# Substitutions in a nanobody against a dinitrogenase iron-molybdenum cofactor biosynthesis domain-containing protein

The target was a dinitrogenase iron-molybdenum cofactor biosynthesis domain-containing protein from Propionibacteriaceae.

Target sequence: MTTENVNGLGRQVVAIPVTPTGDVEPRFGRAPEMAIATVEDGAITDWRTEQVGWDVLHDQSEHGQHHARIVRFMRDNSVTVAAAGHMGPPMVNTLGKLGLAVVVGVPEMPARDAVLAVVKRLESEDDK

Starting nanobody, numbered sequentially along the chain: EVQLVESGGGLVQPGGSLTLSCAASGFTFNVGLEAWYRQAPGKKRELVAGIEAYGKLSYMDSVKGRFTISRDNAKNSVYLQMNSLRAEDTAVYYCARRTALIFVDEGKSFSWGQGTLVTVSS

The predicted pose of the binder on its target:
Amino acid sequence: MTTENVNGLGRQVVAIPVTPTGDVEPRFGRAPEMAIATVEDGAITDWRTEQVGWDVLHDQSEHGQHHARIVRFMRDNSVTVAAAGHMGPPMVNTLGKLGLAVVVGVPEMPARDAVLAVVKRLESEDDK
Amino acid sequence: EVQLVESGGGLVQPGGSLTLSCAASGFTFNVGLEAWYRQAPGKKRELVAGIEAYGKLSYMDSVKGRFTISRDNAKNSVYLQMNSLRAEDTAVYYCARRTALIFVDEGKSFSWGQGTLVTVSS
């Protein structure tokens, strides 16, 4: 059950590509493995990984087919935030149209730390 | 860069209705929350209604059943239908949209309109 927050800031489900050692994998659309993290009140309350094989499937698919695969993955996992080191503009547009928050330019760092930093960055107000 | 312009505010009697519009111009990747906020004199700005991931709608408790947020993608516009208005709904209403972030940059996370005044008074 997803809890809605009237402030629009609450429970977030972050998708971020990961390496076998638990660091951020820079590539989003070609990542072999994705982490799905639930963040509540500044803490990770669930962490799992999925072997998605997008590095192989990307090369075996037309552009639109691969985007649809990624969209289905995001929807099936109730992702609200997509984060990566690199993401092409067409993918940013695709995920944005789903209403997901998109954060790019995430440096190579421990993925668990990156997830928390991404959520914190999204919670800050820029207009002061 | 996107520019947001609200319209539709005005003076209305209690029990009345207004439709607020937020038109976006310019280019951006709109990501995450598209929302209406309001700020009454002497109070903090509060989230009134939002369109979240996968089109999920959210409302603050005091407006549920009275307000409806919607989007017209062809017009790049977001609307707030306000029915059964009460004096407590008096505020300046702002639309806001989140934009894609570059993690290492100090960019803004929201684009805001200039606001439209709604006054509910006899």

All structures and changes in binding described here were predicted by computation rather than measured.

## 1. Phe103Val

In CDR3, Phe103 lay against a hydrophobic patch formed by target Val103, Val106, Pro107, Ala117 and Val118, and paired its backbone with target Val104. With valine, predicted binding was stronger, and this mutant became the reference.

The pose shifted, and the valine touched only target Val104. Binder Asn30 gained a hydrogen bond to target Asn93, and binder Arg45 a salt bridge to target Glu125. The nanobody's own Val104 now paired with target Val104, suggesting that the benefit came from a new alignment of the loop.

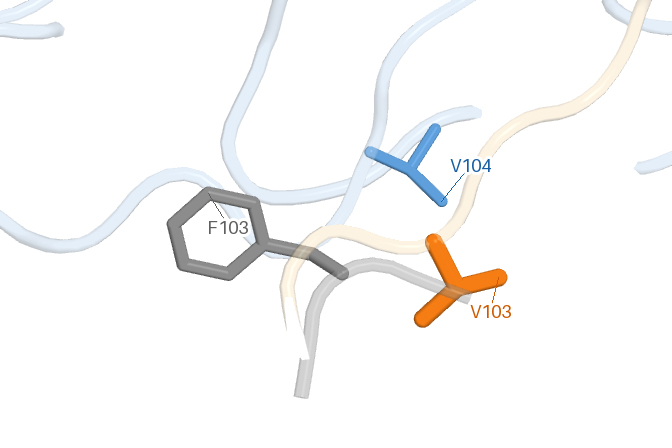
Phe103Val beside target Val104, with the old binder laid onto the new pose (old side chain gray, new orange, target residues blue). Only one of the repeated predictions is pictured each time, with dashes for its possible hydrogen bonds; the text counts only contacts that most of the models share.

## 2. Leu101Val

Leu101 in CDR3 rested on target Val92 and Val104. Computed binding went down with valine, so leucine was retained. The shorter side chain still met target Val92 but no longer reached Val104, which probably explained the loss.

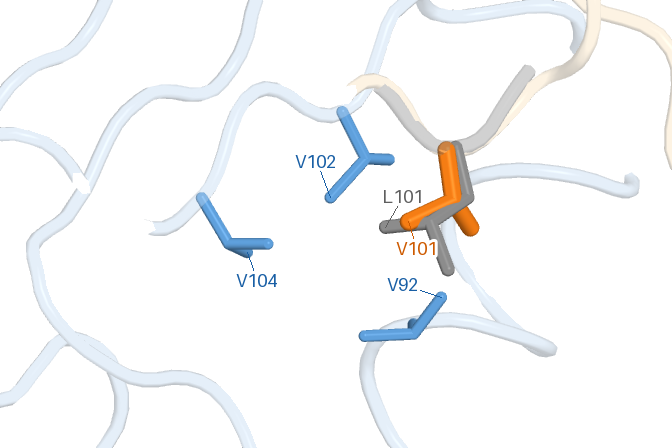
Leu101Val with target Val92, Val102 and Val104.

## 3. Ser58Trp, Leu101Trp, Gly107Arg and Phe110Tyr

Binder Ser58 touched target Leu9, Leu101 target Val92 and Val104, and Phe110 target Ser124 and Glu125, while the Gly107 backbone hydrogen-bonded to target Arg121. Predicted binding was much weaker, and the mutant was discarded. It could not be placed reliably on the target. All four residues had grown, making crowding plausible, but no single substitution could be blamed.

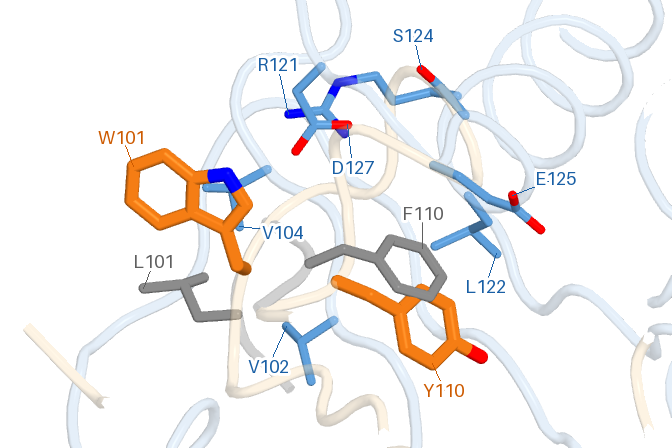
Leu101Trp and Phe110Tyr laid onto the earlier pose, near target Val104, Ser124 and Glu125.

## 4. Val104Tyr and Asp105Trp

Binder Val104 paired with the target strand and touched target Gly105 and Val106, whereas binder Asp105 had no lasting contact. Computed binding fell sharply, and the reference stood. No dependable complex emerged, perhaps because the two aromatic rings could not both be accommodated beside the strand.

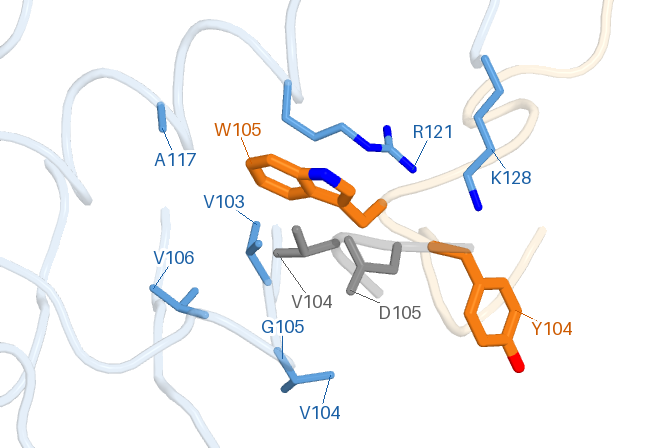
Val104Tyr and Asp105Trp laid onto the earlier pose, near target Val104, Gly105, Val106 and Arg121.

## 5. Val104Leu

The same binder valine, next to target Gly105 and Val106, was replaced with leucine. Computed binding went up, and the substitution was carried forward.

Leucine kept the backbone pairing and reached target Val103, Val106, Val118 and Arg121. The backbones of binder residues 103 and 104 also gained hydrogen bonds to that arginine. The extra length apparently refilled part of the patch that the original phenylalanine had vacated.

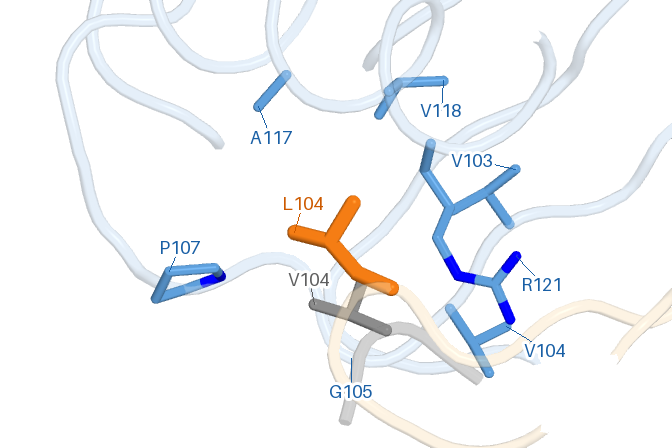
Val104Leu with target Val103, Val104, Val118 and Arg121.

## 6. Gly32Ala and Lys108Arg

Gly32 in CDR1 only grazed target Gly99 and Leu100, as Lys108 in CDR3 did target Arg121 and Glu125. The pair gave stronger predicted binding, and both entered the reference.

Ala32 settled against target Ala101, Arg108 formed a salt bridge with target Asp126, and binder Asn30 gained contact with target Lys97. The added packing, the charge pairing or both could have been responsible.

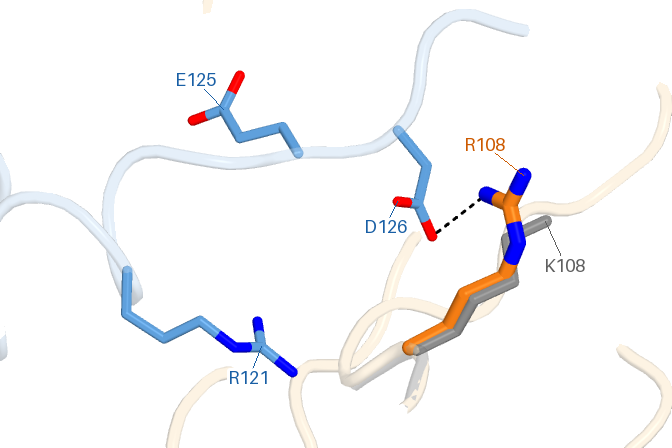
Lys108Arg with target Arg121, Glu125 and Asp126.

## 7. Val31Ser, Glu52Asn, Arg98Ile and Leu104Ser

Binder Val31 brushed target Gly96 and Gly99, and Leu104 occupied the hydrophobic patch. Binder Glu52 and Arg98 hydrogen-bonded to the backbones of target Leu9 and Leu122, respectively. Predicted binding was far weaker, and none of the substitutions was kept. The pose was too uncertain to interpret, although losing the leucine's packing or the arginine's hydrogen bond may have contributed.

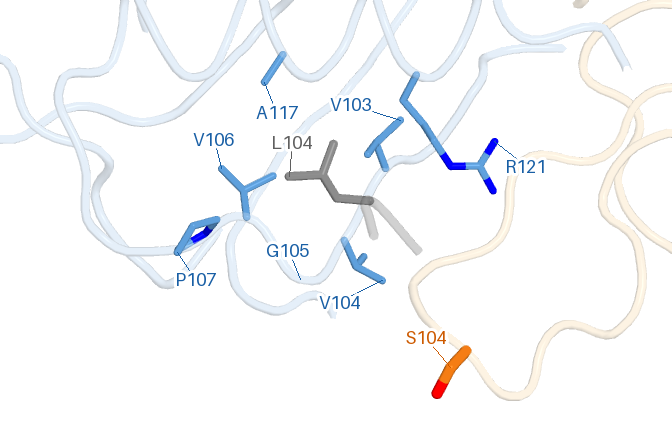
Leu104Ser laid onto the earlier pose, near target Val103, Val106 and Arg121.

## 8. Ile102Tyr

Ile102 in CDR3 paired its backbone with target Val102 and Val104 and lay against target Val103 and Arg121. With tyrosine, computed binding dropped steeply, so isoleucine stayed.

The tyrosine preserved these contacts and added target Leu122. However, hydrogen bonds from binder Ser109 to target Arg121 and from binder Trp112 to the target Glu125 backbone were lost. The ring may have disturbed the fit around the end of the target's last helix.

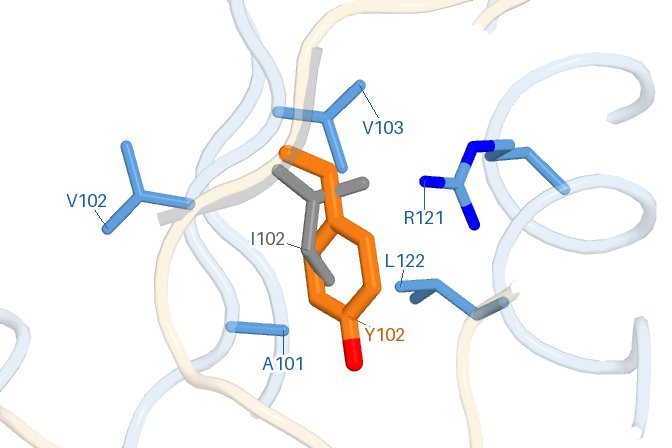
Ile102Tyr with target Val102, Val103, Arg121 and Leu122.

## 9. Ala100Val

Ala100 in CDR3 met the target only through backbone pairing with its Val102. Predicted binding was essentially unchanged by valine, and the reference kept alanine. Valine maintained the pairing and added contacts with target Gly96 and Val102, which brought no evident benefit.

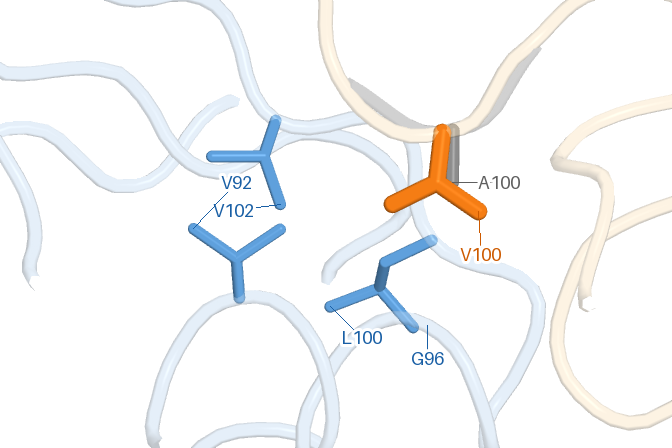
Ala100Val with target Val92, Gly96 and Val102.

## 10. Glu106Gly

Glu106 in CDR3 hydrogen-bonded through its backbone to target Arg121. Computed binding held about level with glycine, which was not adopted. Only a faint contact with the arginine remained, so neither that bond nor the acidic side chain seemed essential.

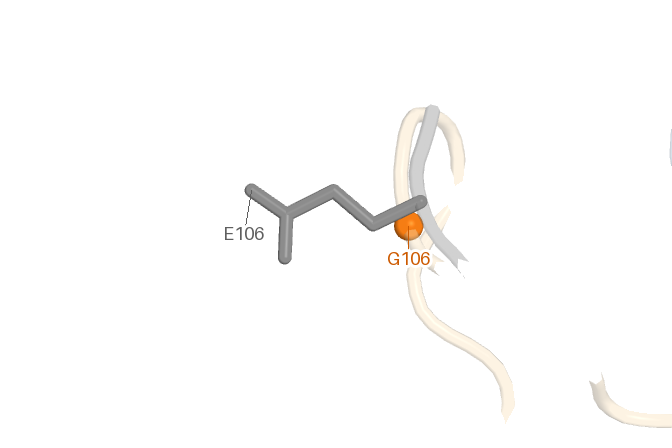
Glu106Gly, with no target residue close enough to be drawn.

## 11. Ala100Tyr

Binder Ala100, still paired with target Val102, was changed to tyrosine. Predicted binding became much weaker, and the mutant was set aside.

The pairing survived and the ring met target Val92 and Gly96, but binder Trp112 lost its hydrogen bond to target Glu125. Since valine had been tolerated, the space beside this target helix probably had a size limit.

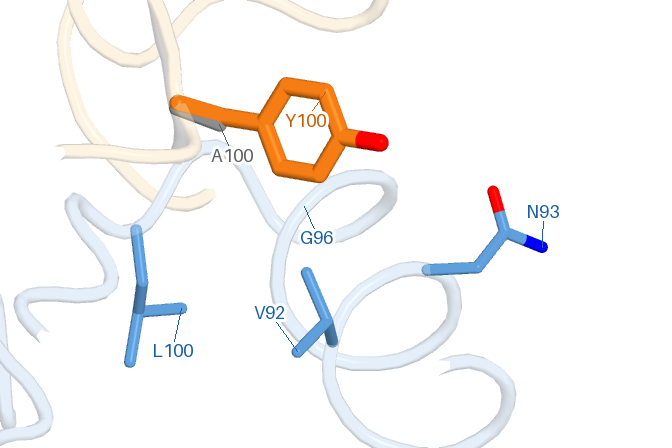
Ala100Tyr with target Val92, Asn93 and Gly96.

## 12. Val103Phe and Phe110Leu

The backbone of binder Val103 bonded to target Arg121, and binder Phe110 leaned on target Glu125. Computed binding went down markedly, leaving the reference in place.

Leu110 made only marginal contacts, while Phe103 reclaimed the hydrophobic patch and its pairing with target Val104. The pose shifted, and CDR1 lost contacts with target Asn93, Gly96 and Ala101. The loop appeared to have slipped back toward its starting alignment.

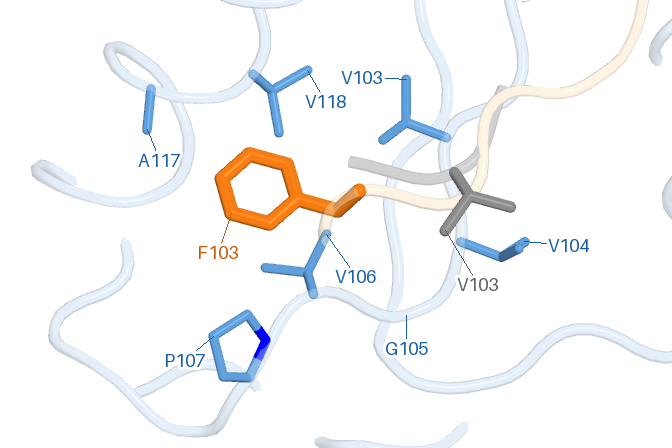
Val103Phe with target Val103, Val106, Pro107, Ala117 and Val118.

## 13. Phe110Leu

Binder Phe110, against target Glu125, was next changed alone. Predicted binding was about the same, and phenylalanine was retained.

Leucine scarcely reached the glutamate, and binder Ser109 lost its bond to target Arg121, so both contacts seemed dispensable. The preceding decline therefore pointed to Val103Phe, alone or in combination with this substitution.

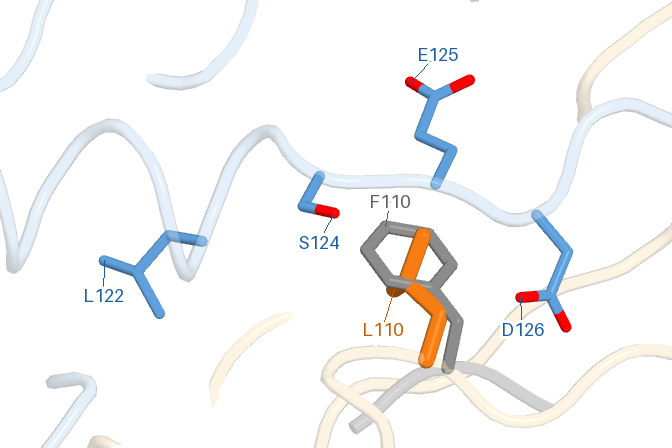
Phe110Leu with target Ser124, Glu125 and Asp126.

## 14. Asn30Ser, Ala32Gly, Leu104Phe and Arg108Lys

Binder Asn30 hydrogen-bonded to target Asn93, Ala32 touched target Ala101, Leu104 filled the patch, and Arg108 paired with target Asp126. Predicted binding was weaker, and the reference was unchanged.

Phe104 occupied the patch, but the other three interactions were lost, as was the bond from binder Trp112 to target Glu125. These losses plausibly accounted for the decline, though their shares could not be separated.

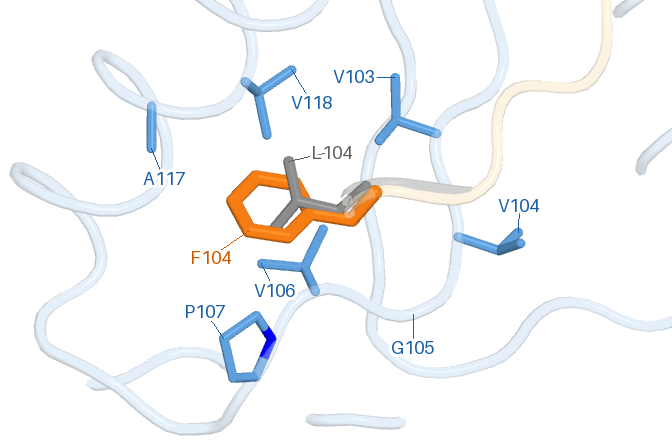
Leu104Phe with target Val103, Val106, Pro107 and Val118.

## 15. Glu52Ile, Thr99Ser, Val103Phe and Glu106Gly

Binder Glu52 contacted target Gly8 and Leu9, Thr99 had no stable partner, and the backbones of binder Val103 and Glu106 bonded to target Arg121. Computed binding rose, and this mutant became the reference.

Ile52 and Gly106 only skimmed the target, and Ser99 still had no partner. This time Phe103 rested on target Val104, leaving the patch to binder Leu104, which may explain why it was tolerated. Binder Arg98 gained hydrogen bonds to the backbones of target Arg121 and Ser124, despite approaching that arginine's like charge. These bonds may have helped, but no single substitution could be credited.

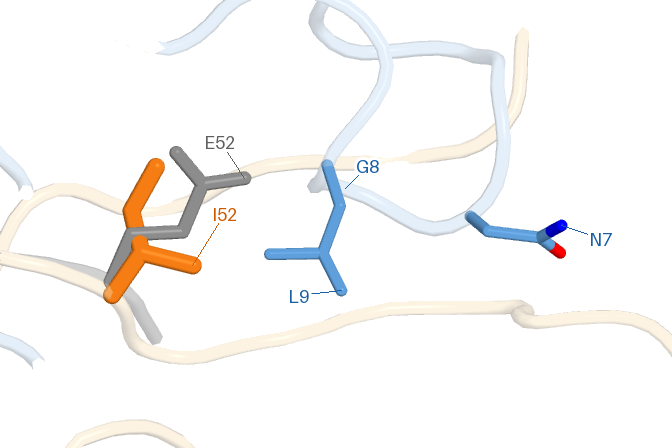
Glu52Ile with target Asn7, Gly8 and Leu9.

## 16. Arg108Ser

Binder Arg108 now lay against target Asp127, without its earlier salt bridge. Serine left computed binding about where it was and was not adopted. It hardly reached the aspartate, suggesting that this contact mattered little.

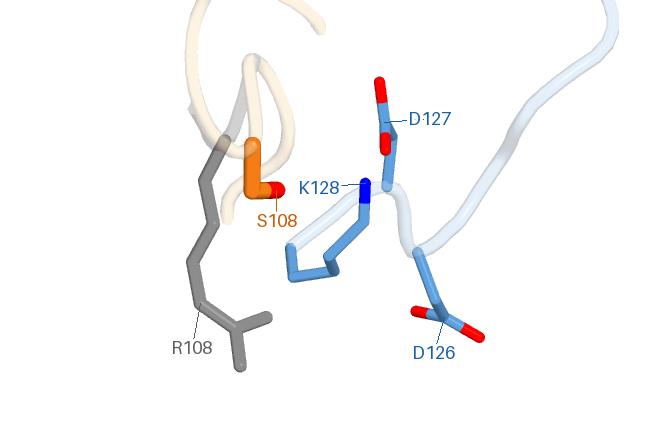
Arg108Ser with target Asp126, Asp127 and Lys128.

## The resulting design and the target's preferences

Mutant 15 was the best overall, with much stronger predicted binding than the start and a confidently modelled interface. It carried Gly32Ala, Glu52Ile, Thr99Ser, Val104Leu, Glu106Gly and Lys108Arg, position 103 having returned to phenylalanine.

Final sequence: EVQLVESGGGLVQPGGSLTLSCAASGFTFNVALEAWYRQAPGKKRELVAGIIAYGKLSYMDSVKGRFTISRDNAKNSVYLQMNSLRAEDTAVYYCARRSALIFLDGGRSFSWGQGTLVTVSS

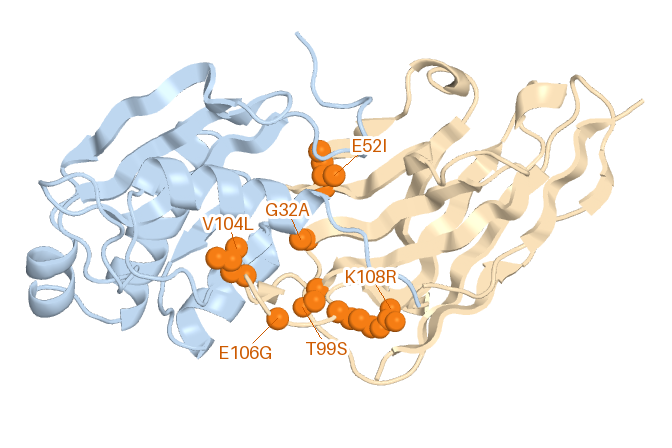
The final complex, with the target pale blue, the binder pale orange and side chains that differ from the start as orange spheres.

The predictions favored a CDR3 that paired with target Val102 and Val104 through the backbones of binder positions 100, 102 and 104. Aliphatic side chains suited this stretch: alanine or valine at 100, leucine at 101, isoleucine at 102 and leucine at 104 in the hydrophobic patch. Position 103 accepted valine, or phenylalanine when the ring stayed out of that patch.

Around this core, the favored designs kept binder Asn30 on target Asn93, Ala32 on target Ala101, and Tyr54, never varied, among target Arg75, Val79, Leu98 and Leu100. Binder Arg98 bonded to the backbone around target Leu122, while binder Arg45 and Trp112 held target Glu125. Binder positions 106, 108 and 110 tolerated smaller residues.

The predictions disfavored tyrosine at binder position 100 or 102, shortening Leu101 to valine, and introducing several bulky residues at once.